# Matching an antibody Fv to a basic, helical face of NrdR

The target is the transcriptional repressor NrdR from Mycobacteriaceae, a bacterial regulator of ribonucleotide reductase genes. The binder is an antibody Fv, one heavy and one light variable domain. Structures and outcomes alike were computed, not measured, so every statement about binding here is a prediction.

Target sequence: METAVLAVVKRSGVTEPFSREKVIKGVRRACQGRQVDDDALNLLAQQVEDAVRAAGSPEVPSNEVGLAILGPLRDLDEVAYLRFASVYRSFSSAADFEREIEALRAHRGVSSA

Starting binder, heavy and light chains: VH: QVQLQESGPGLVKPSETLSLTCTVSGSSISKNGFHWVRQPPGKGLEGLGVINKKGEAYYNSALMSRVTISKDNSKSQVSLKMSSLTAADTAVYYCARADKGITASVWGQGTTVTVSS VL: DIQMTQSPSSLSASLGDRVTISCSASQGFLDDLNWYQQKPDGTVKLLIYYDDKLYSGVPSRFSGSGSGTDYTLTISSLQPEDIATYYCQQDFDDILTFGGGTKLEIK

Folding the sequences together gives this model.
């Protein structure tokens, strides 16, 4: 049940195949100190793969993989989301965190269960 | 067998421009990215920048105003230029090749540059 | 800004000892962590890539591991040729970013 090969491309020109395992590893790093369900991580990795493949290109810039993780991660764990977002949206100040916290509250109001 | 060899002046004066060349033998370089790395005496390794296979260069933000990296596929050479040298730029300079998912798998032997009056 | 913290800065151990070197990479969640060996003559070689994969030709006594932002390089049984300085590295923003190094010596 193999799909077409998707390559992740760094600015250096280094390429590697897209890997759900690598997505899961990166999210676990952001979730250090948090309780994270393995089944939730597998679902997140599937969601990320589906999102990056939806663009239709055989190659994806590596930073776009990081950006694709943000949505599913926000739904999984808001603290891990903030850690991840601080890197992939290049936060430089407390104001950046404040904007993201406000966005989380707005998102929670829409998607609250 | 791929080999990288750095070359350039061993001694340069402050305020001048350093020019180094990494010559690659045993392979063409058209499909590879290359890094420049330096090591001041008694200190650790410091990445200076990278040039990808398309010839696009990216630089260490602390140095980007002074550093230029270029690649000449026909000569199998990667070049480093660094302007406005000071004594702090004294170091061993290395080039390293990126290949197939491995960012710096093959290194040159390094060349020593001393910046002194 | 972003830093890789490596410890200890130097280490003395006996032949045959198990040696562990630590690296903290607090950011760079999707960037793989690599380990390099620099011999006293300046020669630099890749040991470990993708956090824990052994590079071709590297002895199996070397291993890498990571949990969250903390990574270790382990030498299971120290040999004389392992005298070197060891660096952890990530290609954050596509620039090679190195830890401060760990100089390993024989007692």
């Amino acid at each position: 049940m193999e799909t077409a090969v998707l390559a992740v491309v760094k600015r250096s020109g280094v390429t590697e195949p897209f890997s759900r395992e690598k997505v899961i590893k990166g999210v676990r790093r952001a979730c250090q100190g948090r309780q994270v369900d393995d089944d939730a991580l597998n679902l997140l990795a599937q969601q990320v793969e589906d999102a990056v493949r939806a663009a239709g290109s055989p190659e994806v810039p590596s930073n776009e993989v990081g950006l694709a993780i943000l949505g599913p991660l926000r739904d999984l764990d808001e603290v891990a989301y903030l850690r991840f977002a601080s890197v992939y949206r290049s936060f430089s100040s407390a104001a950046d965190f404040e904007r993201e916290i406000e966005a989380l509250r707005a998102h929670r109001g829409v998607s609250s269960a | 067998q791929v080999q990288l060899q750095e070359s350039g002046p061993g001694l340069v004066k402050p305020s001048e421009t350093l020019s180094l060349t990494c010559t690659v033998s045993g392979s063409s370089i058209s499909k590879n990215g290359f890094h420049w790395v330096r090591q001041p005496p008694g200190k650790g390794l410091e990445g200076l920048g990278v040039i990808n296979k398309k010839g696009e260069a990216y630089y260490n933000s602390a140095l980007m105003s002074r550093v230029t990296i270029s690649k000449d596929n026909s000569k199998s050479q990667v070049s480093l230029k660094m302007s406005s040298l000071t004594a702090a730029d004294t170091a061993v300079y290395y080039c390293a090749r990126a290949d197939k998912g491995i960012t710096a798998s093959v290194w040159g032997q390094g060349t020593t540059v001393t910046v002194s009056s | 800004d972003i830093q890789m913290t490596q410890s200890p800065s130097s280490l003395s151990a006996s032949l045959g000892d198990r040696v562990t070197i630590s690296c903290s990479a607090s950011q760079g969640f999707l960037d793989d962590l690599n380990w390099y060996q620099q011999k006293p003559d300046g020669t630099v070689k890749l040991l470990i890539y993708y956090d824990d994969k052994l590079y071709s030709g590297v002895p199996s006594r070397f291993s890498g591991s990571g949990s969250g932002t903390d990574y270790t390089l382990t030498i299971s049984s120290l040999q004389p040729e392992d005298i070197a300085t060891y660096y952890c590295q990530q290609d954050f923003d596509d620039i090679l970013t190195f830890g401060g190094g760990t100089k390993l010596e024989i007692k």

Residues are numbered sequentially along each chain, not by an antibody scheme.

The site lies mostly on target helices and is rich in positive charge: Lys22, Lys25, Arg29 and Arg83, with Lys10 on a strand and Arg11 in a loop nearby. Between the charges sit greasy or aromatic residues, among them Val65, Ile69, Phe84, Val87 and Tyr88. Glu16 is a lone acidic spot. In the starting design, the light chain's first CDR covered the helices, light Asp51 paired with Lys25 and Arg29, and the heavy chain worked mainly around Arg11 and Ser12.

Each variant below was built on the best design so far, called the reference.

## Methionine in place of light Phe29

Following this substitution in the first light-chain CDR, the complex with the target was predicted to be less stable, and the reference stayed as it was. Phe29 had packed against the target's Gly26, Arg29, Ala30, Arg83, Phe84 and Val87, while its backbone hydrogen-bonded to Arg29. The variant's placement could not be modelled with confidence, so its new contacts are unknown. Methionine is greasy but not aromatic, and the loss of a flat ring may have mattered.

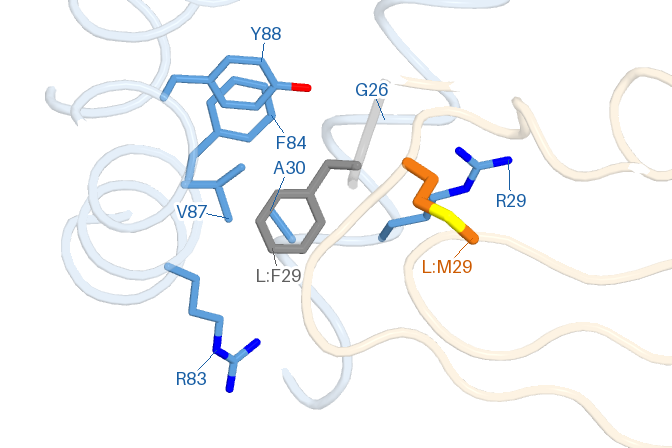
Methionine in place of light Phe29, with the old side chain in gray, the new one in orange and target residues including Arg29, Phe84 and Val87 in blue. These views use one predicted model apiece and draw its polar contacts as dashes; only those that persist from model to model count as bonds in the text.

## Aspartate in place of heavy Tyr58, with leucine for light Gly28 and methionine for light Phe29

Upon these three substitutions, the complex was predicted to form less readily, and the reference was kept. Heavy Tyr58, in the second heavy-chain CDR, had packed on the target's Arg11. Light Gly28 had only come near Arg29, Val87 and Tyr88. Again no trustworthy placement emerged. The methionine had already scored worse alone, so it probably contributed, but the other two changes cannot be judged separately.

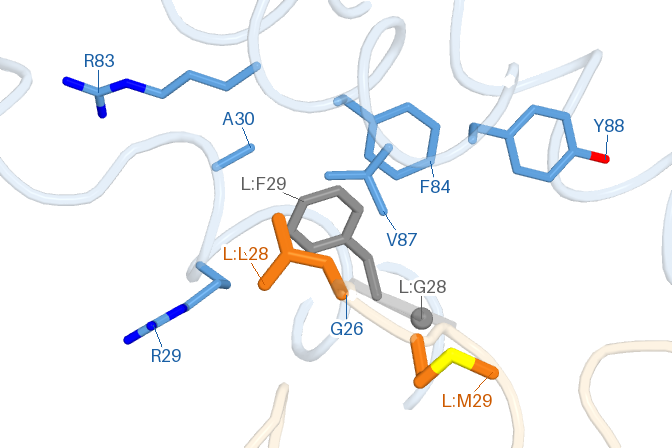
Leucine in place of light Gly28 and methionine in place of light Phe29, near the target's Arg29, Val87 and Tyr88.

## Methionine in place of light Asp51

Carrying this substitution in the second light-chain CDR, the binder was predicted to form a far weaker interaction with the target than the reference did, and the change was dropped. Asp51 had made salt bridges with the target's Lys25 and Arg29. The variant's own placement was uncertain, but methionine has no charge with which to replace those pairings, which likely explains much of the fall.

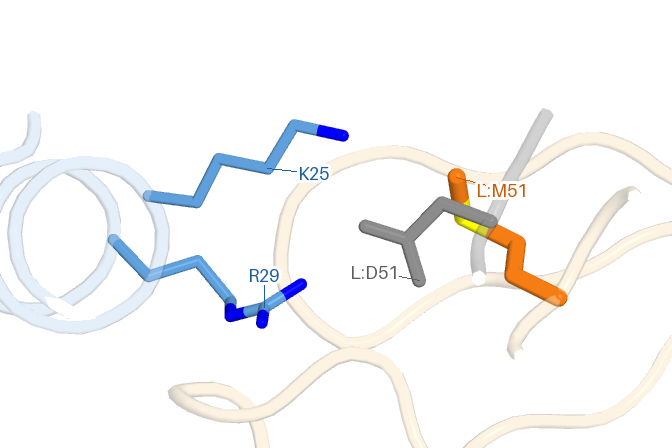
Methionine in place of light Asp51, beside the target's Lys25 and Arg29.

## Tryptophan in place of light Phe29

Binding-wise, this variant was predicted to be essentially unchanged, and the reference was retained. Tryptophan packed on the same six target residues as Phe29: Gly26, Arg29, Ala30, Arg83, Phe84 and Val87. The backbone hydrogen bond to Arg29 was no longer seen. Another large aromatic side chain apparently preserved enough packing to offset that loss.

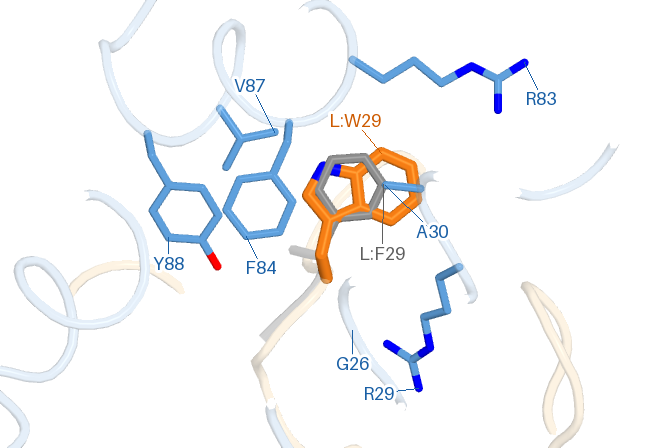
Tryptophan in place of light Phe29, among target residues including Arg29, Arg83 and Phe84.

## Threonine in place of heavy Gly101, with isoleucine for light Leu30 and alanine for light Asp51

Judged against the reference, this trio was predicted to confer diminished binding, and none of it was carried forward. Heavy Gly101, in the third heavy-chain CDR, had shared a backbone-to-backbone hydrogen bond with the target's Thr15. Light Leu30 had packed on Val65, Ile69, Phe84 and Tyr88. The variant's placement was unreliable, and the three effects cannot be separated. Alanine's inability to form the salt bridges of Asp51 is the plainest likely cost.

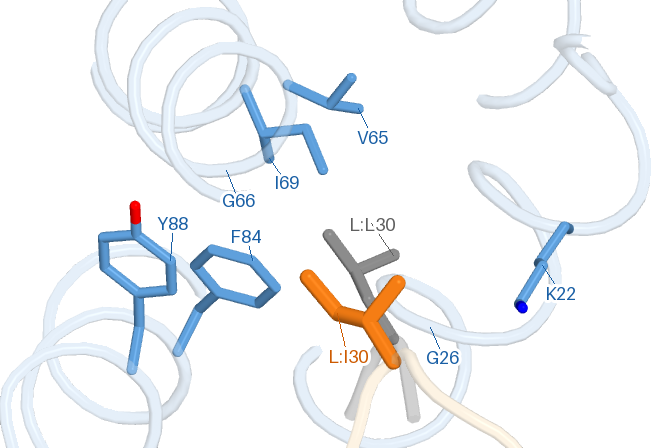
Isoleucine in place of light Leu30, near target residues including Ile69, Phe84 and Tyr88.

## Serine in place of heavy Asn52, with threonine for heavy Lys53 and tryptophan for light Asp51

Predicted binding to the target, given these substitutions, dropped sharply, so the reference stood. The side chain of heavy Asn52 had hydrogen-bonded to the backbone of the target's Arg11 and packed on Ser12; heavy Lys53 had only skirted Ser12. No dependable placement was found for the variant. Tryptophan is large and aromatic but uncharged, so it could not restore the salt bridges of Asp51. How much the heavy-chain changes added is unclear.

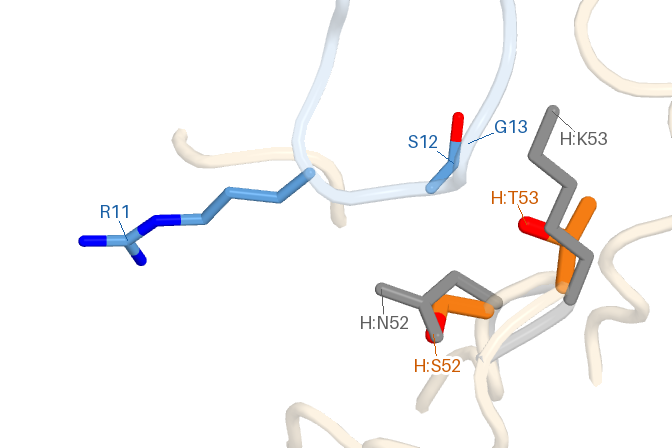
Serine in place of heavy Asn52 and threonine in place of heavy Lys53, with the target's Arg11, Ser12 and Gly13.

## Proline in place of light Asp51

Following this single substitution, the complex was predicted to be far less stable, and the reference was unchanged. The salt bridges at stake were again those to the target's Lys25 and Arg29. Proline carries no charge to replace them, the same likely problem as with methionine. The model was not confident about where this variant sat.

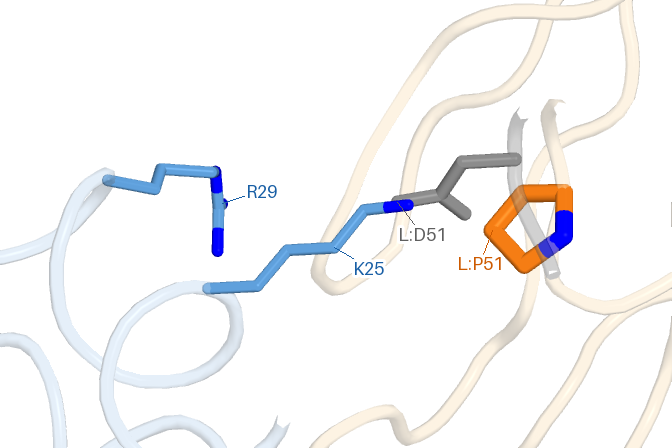
Proline in place of light Asp51, beside the target's Lys25 and Arg29.

## Aspartate in place of light Phe29, with threonine for light Asp51 and tryptophan for light Asp94

Upon these substitutions, the complex was predicted to form much less readily, and the reference was kept. Light Asp94, in the third light-chain CDR, had made a salt bridge to the target's Arg11 and a side-chain hydrogen bond to that residue's backbone. The variant's contacts could not be resolved. Replacing two acids that faced basic residues probably hurt, though the share owed to each change is unknown.

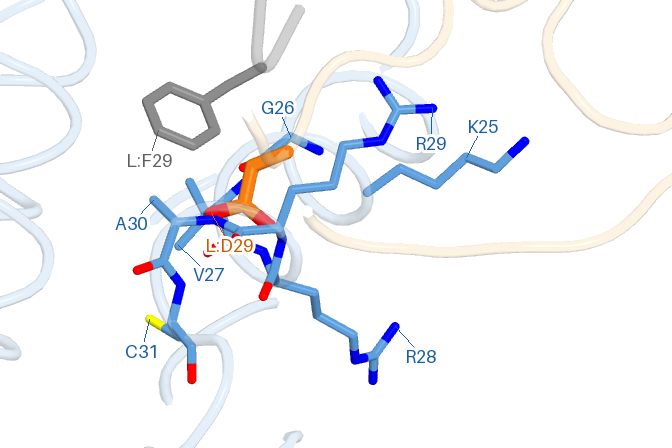
Aspartate in place of light Phe29, with target residues including Lys25, Gly26, Arg29 and Ala30.

## Serine in place of heavy Gly101, with tyrosine for light Phe29

Carrying this pair, the binder was predicted to form a stronger interaction with the target than the reference did, and both changes went into the new reference. Tyr29 kept all of Phe29's packing and its backbone hydrogen bond to Arg29. Heavy Ser101 merely neared the target's Val14 and Thr15, while neighboring heavy Lys100 took up a backbone-to-backbone hydrogen bond with Thr15. Light Asp94 lost its salt bridge with Arg11. These contacts do not clearly explain the gain, nor show which change produced it.

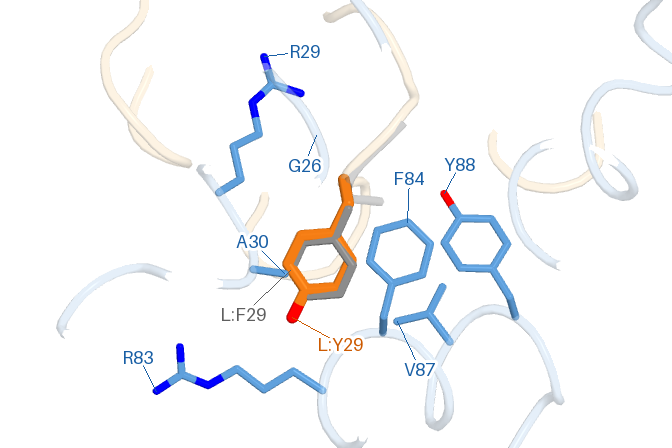
Tyrosine in place of light Phe29, among target residues including Arg29, Phe84 and Val87.

## Tyrosine in place of light Asp31

Binding-wise, this single-substitution variant was predicted to be improved, and it became the new reference. Asp31, in the first light-chain CDR, had only come near the target's Arg29 and Tyr88. Tyr31 packed on Arg29 and hydrogen-bonded to it through its backbone. Elsewhere, light Asp93 gained packing on Arg11 and a hydrogen bond to Ser62, while light Asp51 lost its salt bridge with Arg29 but kept the one with Lys25. The larger aromatic surface against Arg29 is a reasonable explanation for the gain.

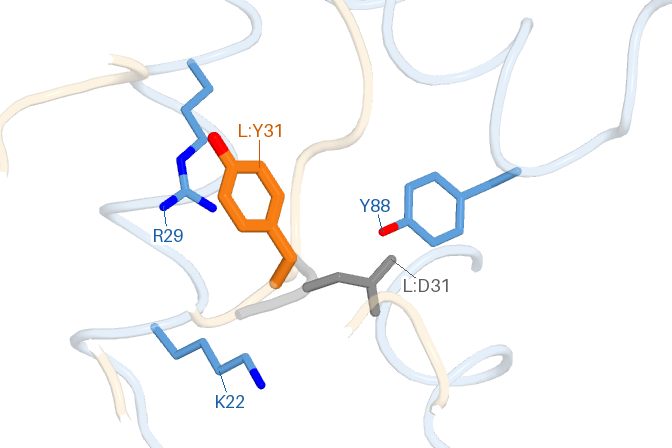
Tyrosine in place of light Asp31, with the target's Lys22, Arg29 and Tyr88.

## Aspartate in place of heavy Tyr58, with phenylalanine for light Tyr29

Judged against the reference, this pair was predicted to confer greatly diminished binding, and it was set aside. Heavy Asp58 only neared the target's Arg11, where Tyr58 had packed. Light Phe29 kept everything Tyr29 had except packing on Tyr88. Heavy Asn52 also lost its hydrogen bond to the backbone of Arg11. Aspartate's smaller side chain offers less packing surface, a likely part of the loss, but the pair was not tested separately.

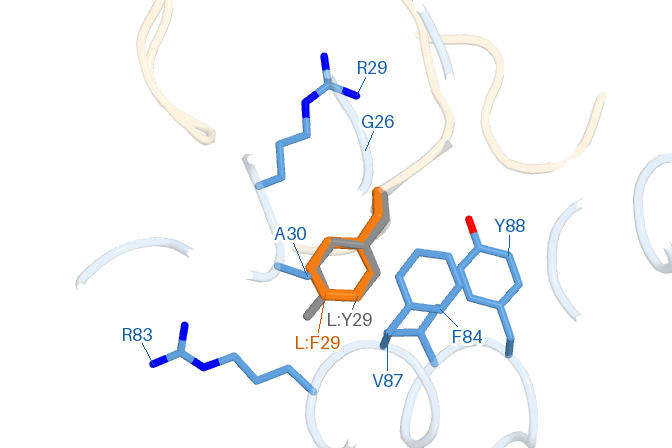
Phenylalanine in place of light Tyr29, among target residues including Arg29, Val87 and Tyr88.

## Glycine in place of heavy Tyr58, with aspartate for light Tyr29

Predicted binding, given these substitutions, fell by a large margin, and the reference held. The binder shifted on the target. Heavy Gly58 barely reached Arg11, and light Asp29 came near only Gly26. Heavy Val50, Asn52 and Ala98 found some new packing on Arg11 or Ser12. That did not make up for the change, probably because two large aromatic side chains had gone at once.

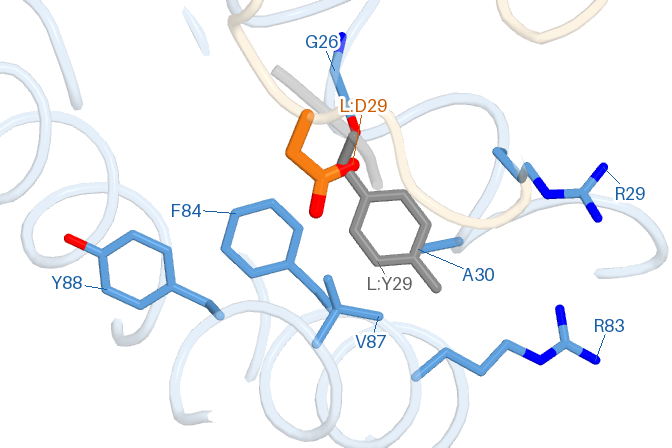
Aspartate in place of light Tyr29, among target residues including Gly26, Arg29 and Phe84.

## Histidine in place of heavy Tyr58, with isoleucine for light Leu30 and asparagine for light Asp51

Following these substitutions, the complex was predicted to be far less stable, so nothing was carried forward. Heavy His58 still packed on the target's Arg11 and added a hydrogen bond to it. Light Ile30, however, held no lasting contact, and light Asn51 only neared Lys25. Asparagine is close to aspartate in size but neutral, so losing the salt bridge is a likely contributor, alongside the lost packing of Leu30.

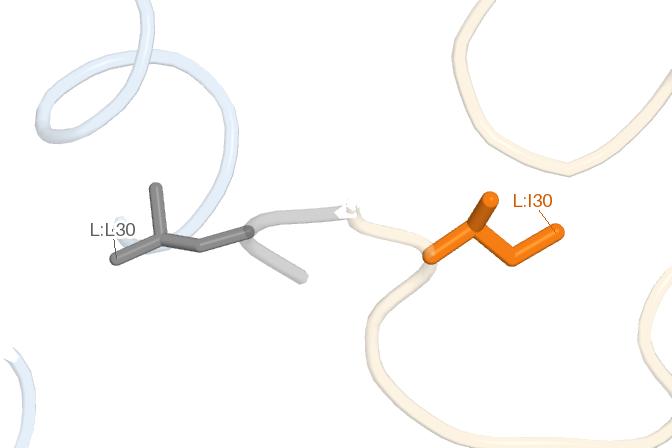
Isoleucine in place of light Leu30, with the old binder laid onto the new pose and no target residue close enough to be drawn.

## Tyrosine in place of light Asp93

Upon this substitution in the third light-chain CDR, the complex was predicted to form about as readily, and the reference stayed. Asp93 had made a salt bridge with the target's Arg11, packed on it, and hydrogen-bonded to its backbone and to Ser62. Tyr93 turned to other partners, packing on Tyr88 and hydrogen-bonding to the backbones of Val87 and Tyr88. Heavy Asn52 lost its contacts with Arg11 and Ser12. The new aromatic and polar contacts seem to have roughly balanced the losses.

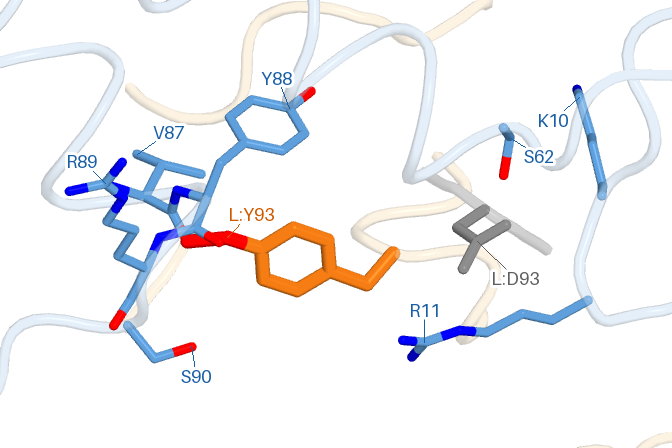
Tyrosine in place of light Asp93, with target residues including Arg11, Ser62, Val87 and Tyr88.

## Threonine in place of heavy Ser101, with asparagine for light Asp32 and aspartate for light Phe92

Carrying this trio, the binder was predicted to form a stronger interaction than the reference did, and all three changes were adopted. Light Asp32 had paired with the target's Lys22 and Lys25 but sat close to like-charged Glu16; Asn32 instead hydrogen-bonded to Glu16. Light Asp92 gave up Phe92's packing on Val87 and Tyr88, and heavy Thr101 still only neared Val14 and Thr15. Relief of the repulsion at Glu16 may have helped, but no single change can be credited.

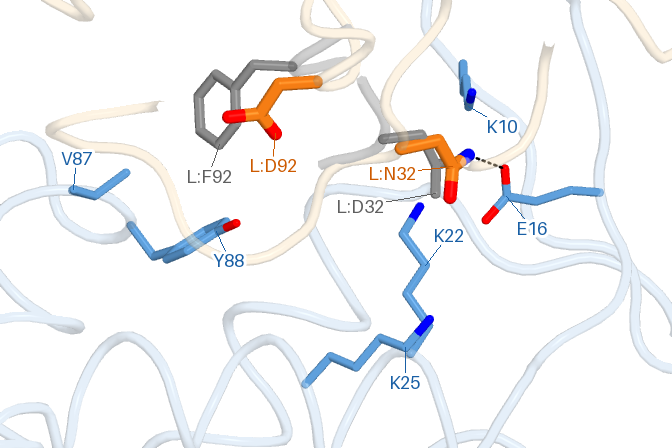
Asparagine in place of light Asp32 and aspartate in place of light Phe92, with target residues including Glu16, Lys22 and Tyr88.

## Histidine in place of heavy Lys53, with aspartate for light Tyr31 and aspartate for light Asn32

Binding-wise, this variant was predicted to be severely impaired, and the reference was retained. Light Asp31 kept a backbone hydrogen bond to the target's Arg29 but lost Tyr31's packing. Light Asp32 regained a salt bridge with Lys22 and again sat near Glu16. Heavy His53 only approached Ser12 and Gly13. The lost aromatic packing on Arg29 is a likely factor, though the three changes were made together.

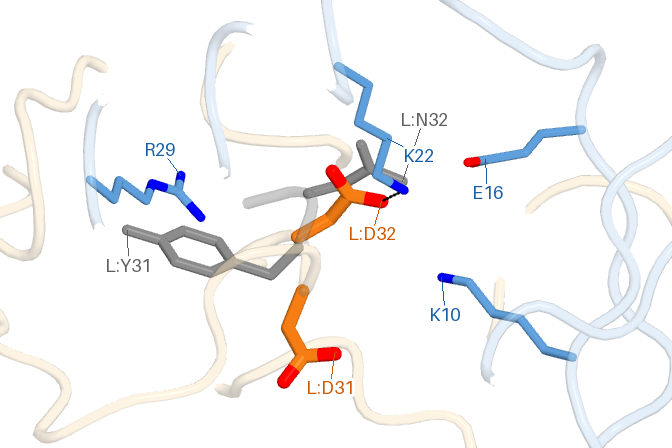
Aspartate in place of light Tyr31 and of light Asn32, with the target's Lys10, Glu16, Lys22 and Arg29.

## The final design

The overall best was the variant with heavy Thr101 and light Asn32 and Asp92, built on the earlier light Tyr29 and Tyr31. It was predicted to bind far better than the starting design.

Final binder, heavy and light chains: VH: QVQLQESGPGLVKPSETLSLTCTVSGSSISKNGFHWVRQPPGKGLEGLGVINKKGEAYYNSALMSRVTISKDNSKSQVSLKMSSLTAADTAVYYCARADKTITASVWGQGTTVTVSS VL: DIQMTQSPSSLSASLGDRVTISCSASQGYLYNLNWYQQKPDGTVKLLIYYDDKLYSGVPSRFSGSGSGTDYTLTISSLQPEDIATYYCQQDDDDILTFGGGTKLEIK

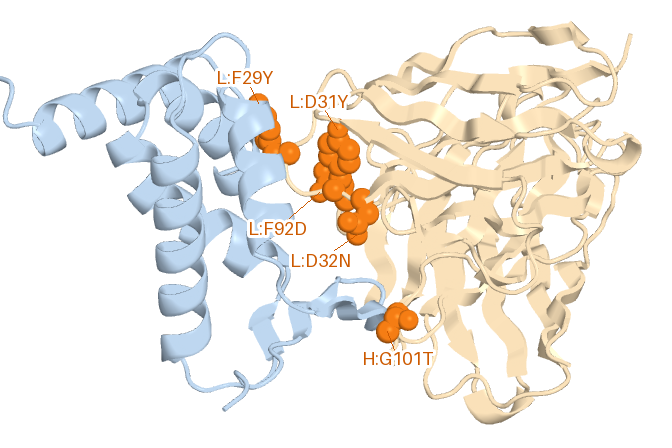
The whole final complex, with the target in pale blue, the binder in pale orange and the side chains that differ from the start as orange spheres.

## What this target wants from a binder

The predictions favor an acid at light position 51, facing the target's Lys25. Methionine and proline each cost a great deal there on their own, and every group that replaced this aspartate also did worse. Glutamate was never tried.

Light position 29 favors a large aromatic side chain over the helices. Phenylalanine and tryptophan were about equal, methionine was worse, and aspartate appeared only in groups that fell far. Tyrosine arrived in an improved pair, so its edge over phenylalanine is unproven. At light 31, tyrosine against Arg29 has the clearest support, since it improved the prediction alone.

Other lessons are more tentative. Asparagine at light 32 suits Glu16, but was tested only alongside other changes. Leucine at light 30 and tyrosine at heavy 58 look worth keeping, since every group replacing either did worse. Light 93 accepted aspartate or tyrosine. Heavy 101 tolerated serine and threonine within improved groups, and light 92 did not appear to need its phenylalanine.

What the predictions advise against is removing the charge at light 51, or trading the aromatic side chains at light 29 and 31 for small acidic ones. A basic surface does not reward acids everywhere: here they are best placed facing Lys25, Lys10 and Arg11, with aromatic side chains covering Arg29.